The target is a phasin protein from the Rhizobium/Agrobacterium group.

Target sequence: MTEFQDIRIVELSEGESGAAEGPLTTMVLQLSADTPAAWSDAFNETWKGRASVMRRAATACGGTITSACMPYELQSQITEMNKIIAETNAFYRHSVEQAAARQDLELKHLKATLKYD

Starting nanobody, numbered sequentially rather than by an antibody scheme: EVQLVESGGGVVQPGRSLRLSCAASGFSFYIFGMHWVRQAPGKGLEWIGNIKLLDETSYNPSLKSLVTISRDDSTNTLYLQMNSLRAEDTAIYYCARSRFLSGIIDYWGKGTLVTVSS

Modelled complex:
Amino acid sequence: MTEFQDIRIVELSEGESGAAEGPLTTMVLQLSADTPAAWSDAFNETWKGRASVMRRAATACGGTITSACMPYELQSQITEMNKIIAETNAFYRHSVEQAAARQDLELKHLKATLKYD
Amino acid sequence: EVQLVESGGGVVQPGRSLRLSCAASGFSFYIFGMHWVRQAPGKGLEWIGNIKLLDETSYNPSLKSLVTISRDDSTNTLYLQMNSLRAEDTAIYYCARSRFLSGIIDYWGKGTLVTVSS
Repeated sequence: MTEFQDIRIVELSEGESGAAEGPLTTMVLQLSADTPAAWSDAFNETWKGRASVMRRAATACGGTITSACMPYELQSQITEMNKIIAETNAFYRHSVEQAAARQDLELKHLKATLKYD
Repeated sequence: EVQLVESGGGVVQPGRSLRLSCAASGFSFYIFGMHWVRQAPGKGLEWIGNIKLLDETSYNPSLKSLVTISRDDSTNTLYLQMNSLRAEDTAIYYCARSRFLSGIIDYWGKGTLVTVSS
């Protein structure tokens, strides 16, 4: 079983970024790994729930985060994304660890009830 | 928009079992914490338990042996199974959603009435 490794932003994808979206530019950020579905959904729900007058859409899916923003906004967007990525990593890791710990306790309980004589 | 709609309440006899449902929509159901809470006539809210990502469950210790919380992520439905019902289980039963990072409940259903009566 492979342990979850924290996901991080690696770089801006020059080949996938740059398309105009009205006054905004599509920006695609490469992630360090494909995201599990629950990780992506948690990130996306948290991003949607931010309190912000100037909120920009962003979507994590697979190995990327895609956002439409003004180019000069991208660095501040990445700063906010990193906060949410850290929370999402912690949430997902905790959930996987809790499930594993529950299974271990169930095995220990079973072991305590067995008789070998 | 976030919606939580409870169903399955009604009049049941003591000693019987009842399963309540909560239909959820408007959010990624399986990643949020989902709770059951009840309010008996003239009393405050009583937390029954919750279920979180990967089916991690927690229960009110006083109710733990009598209830089971489960969910079906394919139909976005939360369930509460109640067994060996007693008159003191008469209450309005609510489902509620909590934020998965903070744990704070941010949405409530309208509730479904369960009356346990001979």

Nothing here is measured in a laboratory: both the structures and the effects of substitutions are computational predictions.

## Design 1: all three binding loops

The nanobody substitutions I31->A, D55->W, E56->W and F100->Y rank far worse than the start, which remains the baseline. Originally, binder I31 and F100 meet the target helix around A42, binder E56 rests against target Q98, and binder D55 only grazes target R102. The variant has no reliable predicted placement, so the damage cannot be traced to particular contacts.

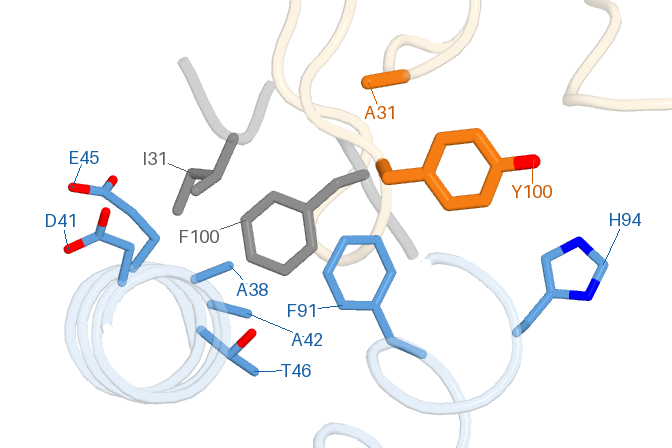
F100->Y and I31->A, with old side chains in gray, new ones in orange and target residues, including A38, A42 and F91, in blue. Here and below, any dashes link polar atoms that lie close in one sampled model; only those that persist from model to model count as bonds in the text.

## Design 2: CDR1 and CDR2

S28->K, Y30->I, L53->I and L54->Y are expected to hurt severely and are dropped. In the baseline, the side chains of binder S28 and Y30 hydrogen-bond to target E45 and D41, respectively, while both leucines touch target S95. Isoleucine cannot replace the tyrosine's hydroxyl, but with no dependable model of the new complex, this is only one possible cause.

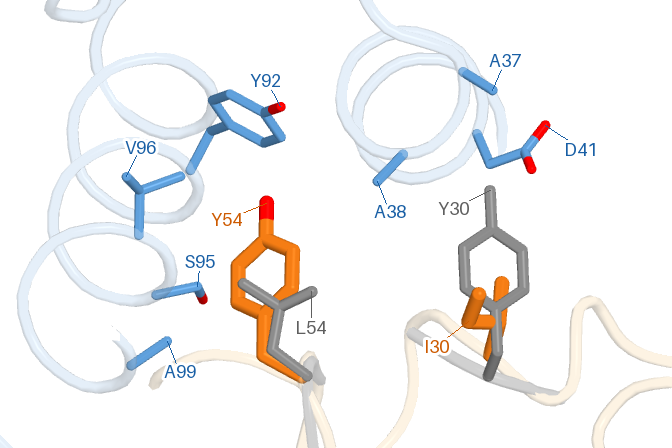
L54->Y and Y30->I, overlaid on the baseline pose near target A38, D41, S95 and A99.

## Design 3: three leucines and a glutamate

Combining L53->S, L54->G, E56->Q and L101->W is predicted to be highly damaging, and the baseline stands. Binder L53 and L101 originally share the ring of target F91. Stripping hydrophobic side chains from CDR2 while enlarging one in CDR3 may upset that fit, although the variant's placement is too uncertain to tell.

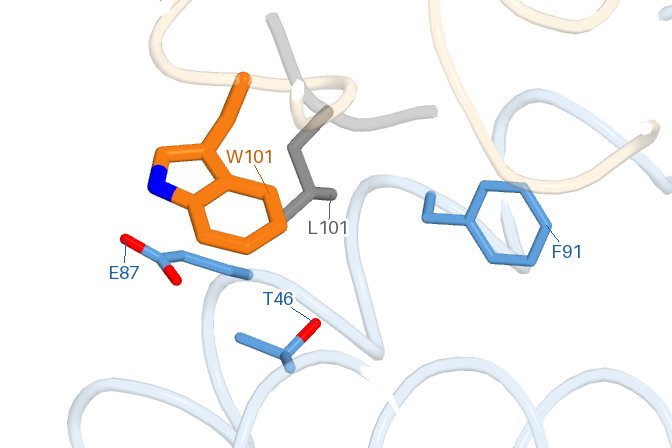
L101->W beside target T46, E87 and F91.

## Design 4: two tyrosines

The pair I31->Y and L53->Y greatly underperforms in silico and is set aside. Both original aliphatic side chains touch target A38, so they occupy neighboring space. Two bulky phenol rings might crowd it, but no trustworthy arrangement emerges to confirm this.

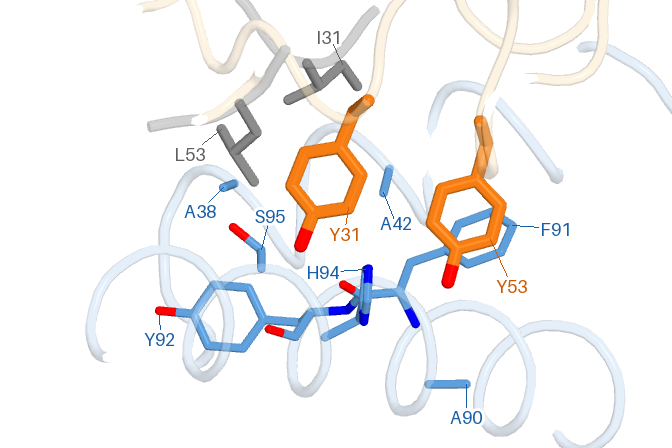
I31->Y and L53->Y near target A38, A42, F91 and S95.

## Design 5: serine at 54

L54->S is predicted to be tolerated, ranking about level with the baseline, which is retained. Serine gives up the leucine's contacts with target S95 and A99 but keeps the backbone hydrogen bond to target R102. That bond needs no particular side chain, and the lost packing appears to contribute little.

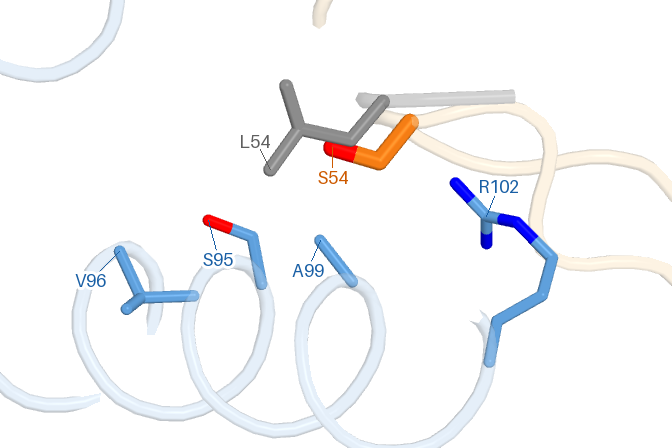
L54->S alongside target S95, V96, A99 and R102.

## Design 6: tyrosine at 32

F32->Y is expected to help and becomes the baseline. Phenylalanine simply leans against target E45, whereas tyrosine forms a hydrogen bond with it. A hydroxyl donor suits a carboxylate, which plausibly explains the gain, even though binder S28 loses its backbone hydrogen bond to the same glutamate.

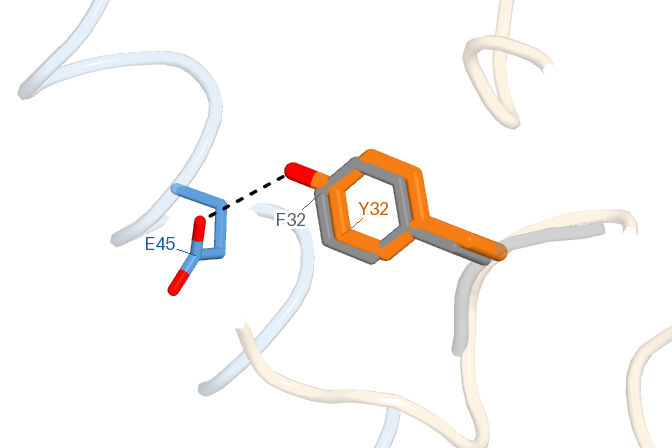
F32->Y next to target E45.

## Design 7: positions 28 and 101

With S28->K and L101->F, the design outperforms the baseline in silico, and both substitutions carry forward. Lysine gives up the serine's hydrogen bond to target E45 but lies along target D41 and E45, an acidic patch suited to its charge. Phenylalanine keeps the leucine's contacts with target E87 and F91 and extends to T46 and T88. Either change could outweigh the loss of a hydrogen bond between binder Y30 and the backbone of target A37.

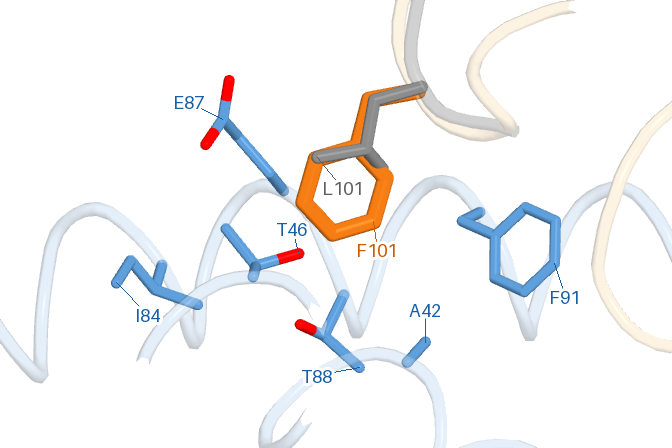
L101->F among target T46, E87, T88 and F91.

## Design 8: positions 28, 31, 52 and 56

K28->N, I31->M, K52->E and E56->Q are expected to give a much weaker binder and are not kept. In the baseline, binder K28 and I31 touch target D41 and E45, binder E56 hydrogen-bonds to target H94, and binder K52 has no consistent partner. A more negative nanobody may suit the acidic patch poorly, but the new contacts cannot be modelled with confidence.

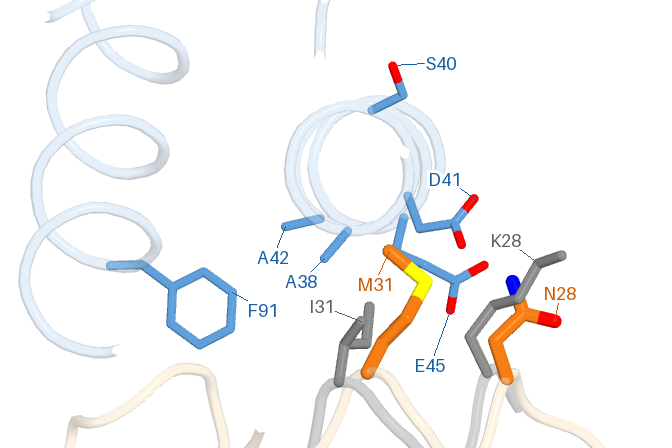
I31->M and K28->N, superimposed on the baseline pose by target A38, D41, A42 and E45.

## Design 9: two charged side chains

Together, Y30->R and F100->D rank far worse, leaving the baseline unchanged. Binder Y30 ordinarily hydrogen-bonds to target D41, and binder F100 lies among target A42, E45 and F91. Aspartate at 100 would put a negative charge beside a glutamate and nonpolar groups. That is a plausible liability, though the substitutions are not separated and the variant finds no convincing binding mode.

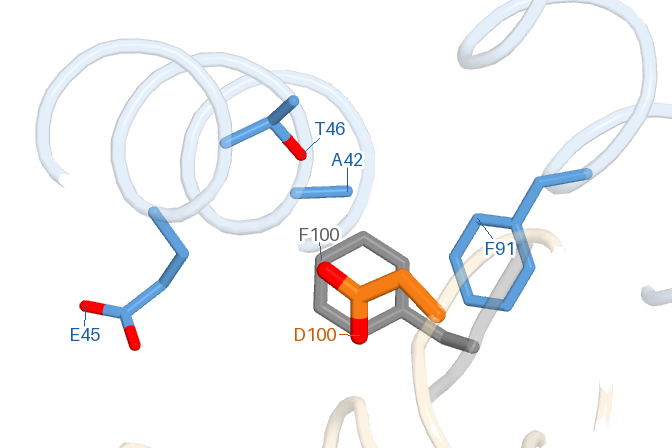
F100->D, placed on the baseline pose near target A42, E45, T46 and F91.

## Design 10: positions 53 and 101

L53->F with F101->V is predicted to be neutral overall, so the baseline stays. The new ring at 53 keeps the leucine's contacts with target A38, F91 and S95 and adds Y92. Valine at 101 withdraws to target E87 alone, and binder I31 loses touch with target A38. The gains and losses may cancel, or each may matter little.

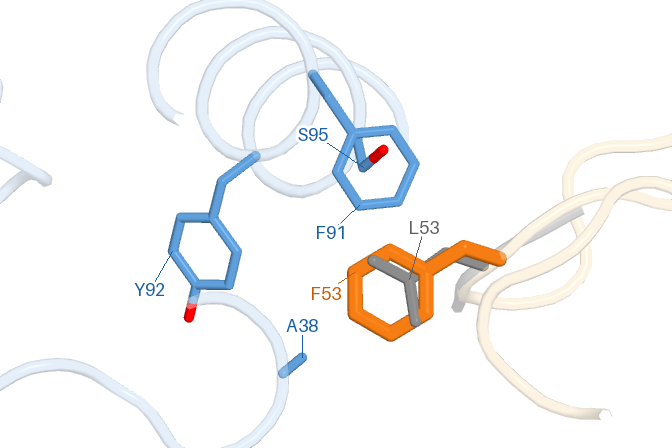
L53->F with target A38, F91, Y92 and S95.

## Design 11: positions 31 and 100

I31->T and F100->P underperform heavily in silico and are discarded. Isoleucine spans target A38, D41, A42 and E45, while the smaller, more polar threonine reaches only D41. Proline retains target F91 but loses the phenylalanine's hold on A42 and E45. Both positions thus retreat from the same helical face, a likely source of the decline.

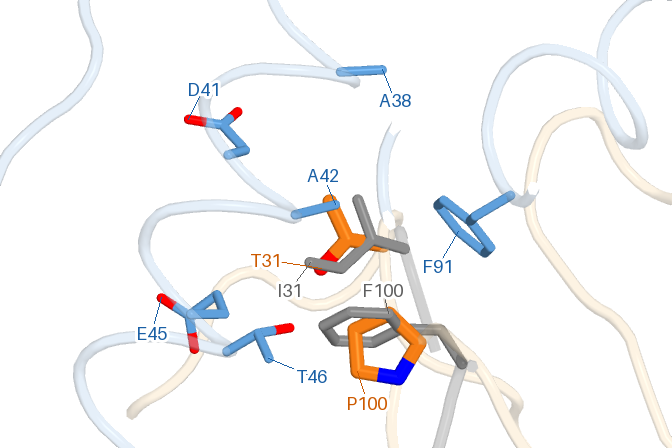
I31->T and F100->P facing target A38, D41, A42, E45 and F91.

## Design 12: proline at 100

On its own, F100->P ranks worse and does not replace the baseline. Proline again touches only target F91. Binder F101 picks up target A42 and binder Y32 settles against target E45, apparently without making up for the missing ring. The milder decline suggests that threonine at 31 adds its own cost in design 11.

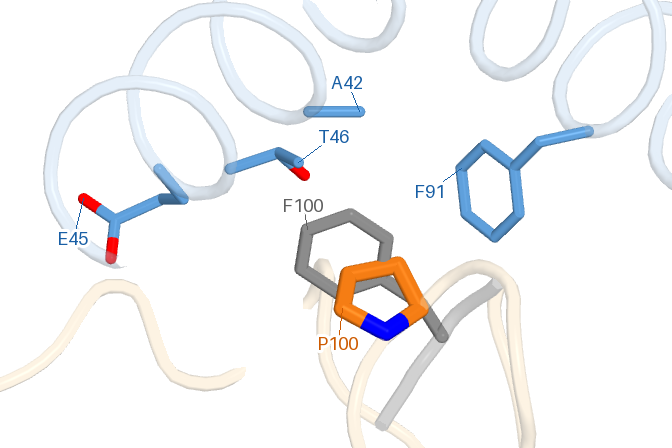
F100->P near target A42, E45, T46 and F91.

## Design 13: positions 31 and 54

I31->L and L54->F are predicted to be tolerated but bring no gain, and neither is adopted. Leucine preserves the contacts with target A38, D41 and A42, losing only E45, while phenylalanine keeps all the partners of L54. Binder K28 and D55 gain backbone hydrogen bonds to target E45 and R102, respectively. Position 31 seems to accept a hydrophobic side chain of similar size.

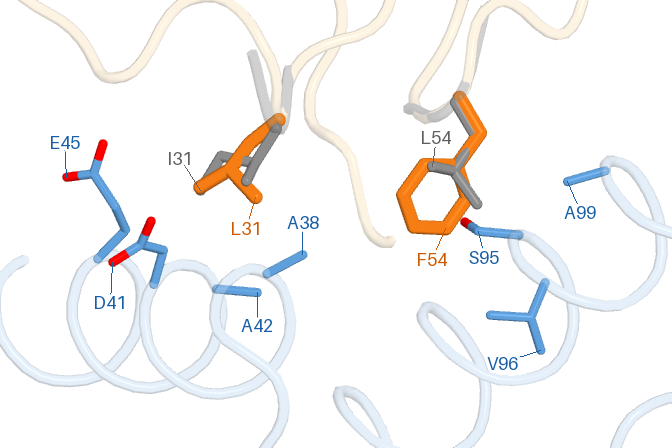
L54->F and I31->L with target A38, D41, A42, S95, V96 and A99.

## Design 14: arginine and alanine

K28->R with F101->A is expected to hurt, and the baseline holds. Arginine forms a salt bridge with target D41 and still touches E45, but alanine keeps none of the phenylalanine's contacts with target T46, E87, T88 and F91. The emptied site is the likelier cause, with the new ion pair unable to compensate.

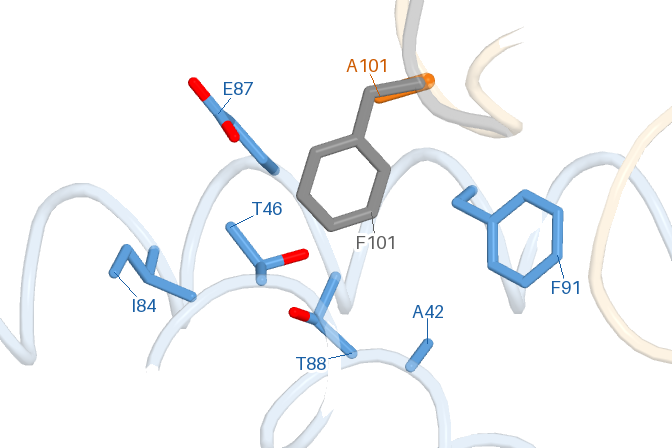
F101->A opposite target T46, E87, T88 and F91.

## Design 15: serine at 53

The single substitution L53->S is predicted to be very damaging and is rejected. Leucine bridges target A38 in one helical stretch and F91 and S95 in the other, whereas serine scarcely reaches F91. Binder Y30 and I31 also lose target A38, and binder L54 loses target V96. Hydrophobic bulk at 53 therefore appears to seat the surrounding residues, in contrast to position 54, where serine is tolerated.

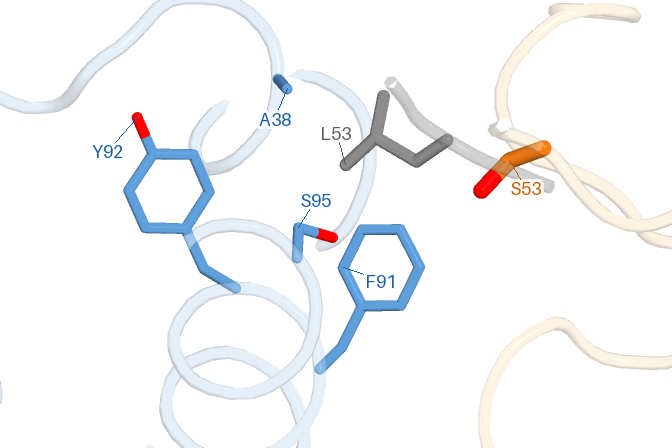
L53->S beside target A38, F91, Y92 and S95.

## Design 16: arginine at 31

The I31->R variant is expected to be a far weaker binder and goes no further. Isoleucine covers the small, nonpolar target residues A38 and A42, while the arginine variant has no well-defined predicted position. Despite the acidic residues nearby, a long, charged side chain probably fits this close-packed spot poorly.

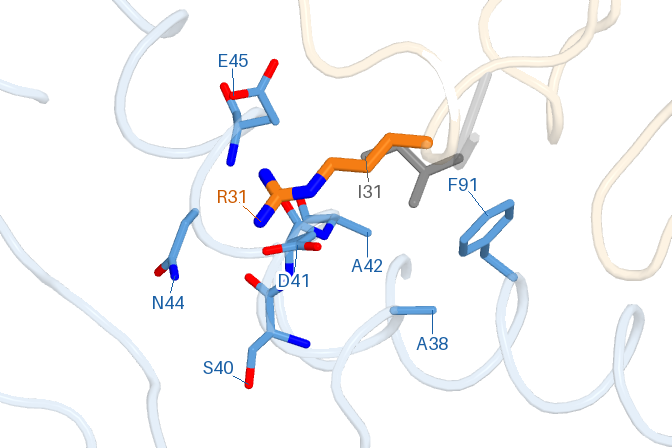
I31->R, overlaid on the baseline pose against target A38, D41, A42 and E45.

## Design 17: positions 32, 52, 100 and 101

Y32->F, K52->R, F100->P and F101->V are jointly predicted to be advantageous and form the new baseline. Phenylalanine at 32 trades the hydrogen bond to target E45 for simple packing, and arginine at 52, like lysine, makes no lasting target contact. Proline now reaches target A42, E45 and F91, as the phenylalanine does before it. Valine holds target E87 and F91 but releases T46 and T88, and binder K28 and I31 lose target E45.

Proline covers more of the site than in design 12, perhaps because a smaller neighbor lets CDR3 settle differently. Still, the contacts do not explain the improvement, and no single substitution can take the credit.

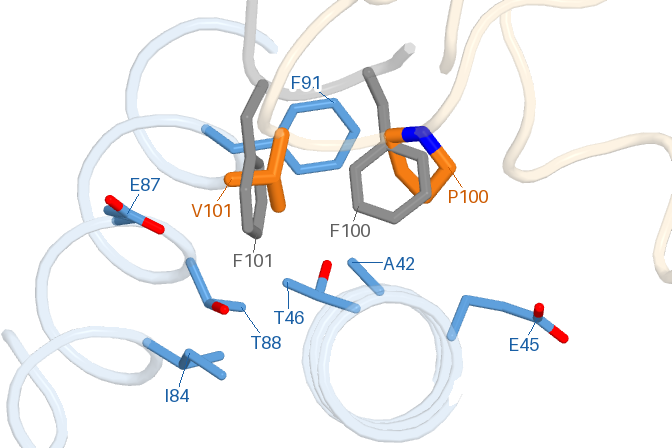
F101->V and F100->P among target A42, E45, E87 and F91.

## Design 18: positions 32 and 53

F32->Y with L53->V underperforms the new baseline in silico and is not retained. Tyrosine restores the hydrogen bond to target E45, and binder I31 gains contact with target F91. The shorter valine, however, keeps only target F91, losing A38 and S95. Since tyrosine helps in design 6 and shortening position 53 hurts in design 15, valine is the more probable cause.

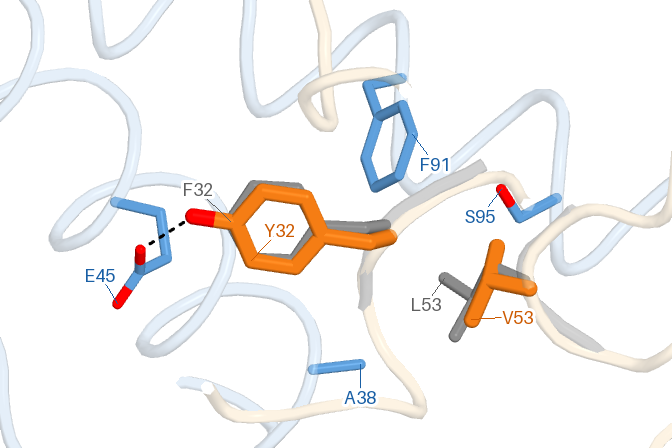
L53->V and F32->Y near target A38, E45, F91 and S95.

## What the target favors

Design 17 is the best overall, ranking far better than the start with a confidently predicted interface. Its net substitutions are S28->K, K52->R, F100->P and L101->V.

Final sequence: EVQLVESGGGVVQPGRSLRLSCAASGFKFYIFGMHWVRQAPGKGLEWIGNIRLLDETSYNPSLKSLVTISRDDSTNTLYLQMNSLRAEDTAIYYCARSRPVSGIIDYWGKGTLVTVSS

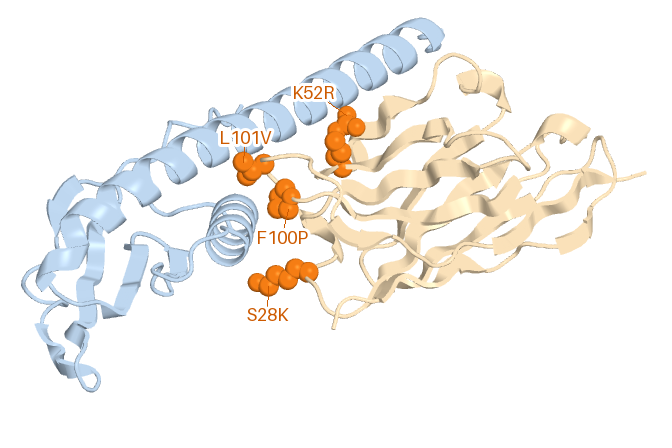
The final complex, with the target in pale blue, the binder in pale orange and side chains that differ from the start as orange spheres.

The predictions favor a hydrophobic center laid across target A38, A42 and F91. Binder positions 31 and 53 carry it most clearly. Position 31 suits isoleucine or leucine, and position 53 suits leucine, with phenylalanine tolerated in one combination. In CDR3, positions 100 and 101 favor nonpolar side chains that together reach target A42, E45, E87 and F91. Two phenylalanines achieve this, as do proline and valine in the best design, so these positions are best judged together.

Around that center, the highest-ranked design places binder K28 and Y30 against target D41, binder F32 against target E45, binder E56 against target H94, and the backbone of binder L54 against target R102. Position 32 accommodates phenylalanine or tyrosine, depending on its companions, and the side chain at 54 is permissive.

The predictions argue against arginine at 31, serine at 53 and proline introduced alone at 100. With less certainty, because the evidence comes from combined substitutions, they also discourage small or polar residues at 31, valine at 53, aspartate at 100 and alanine at 101.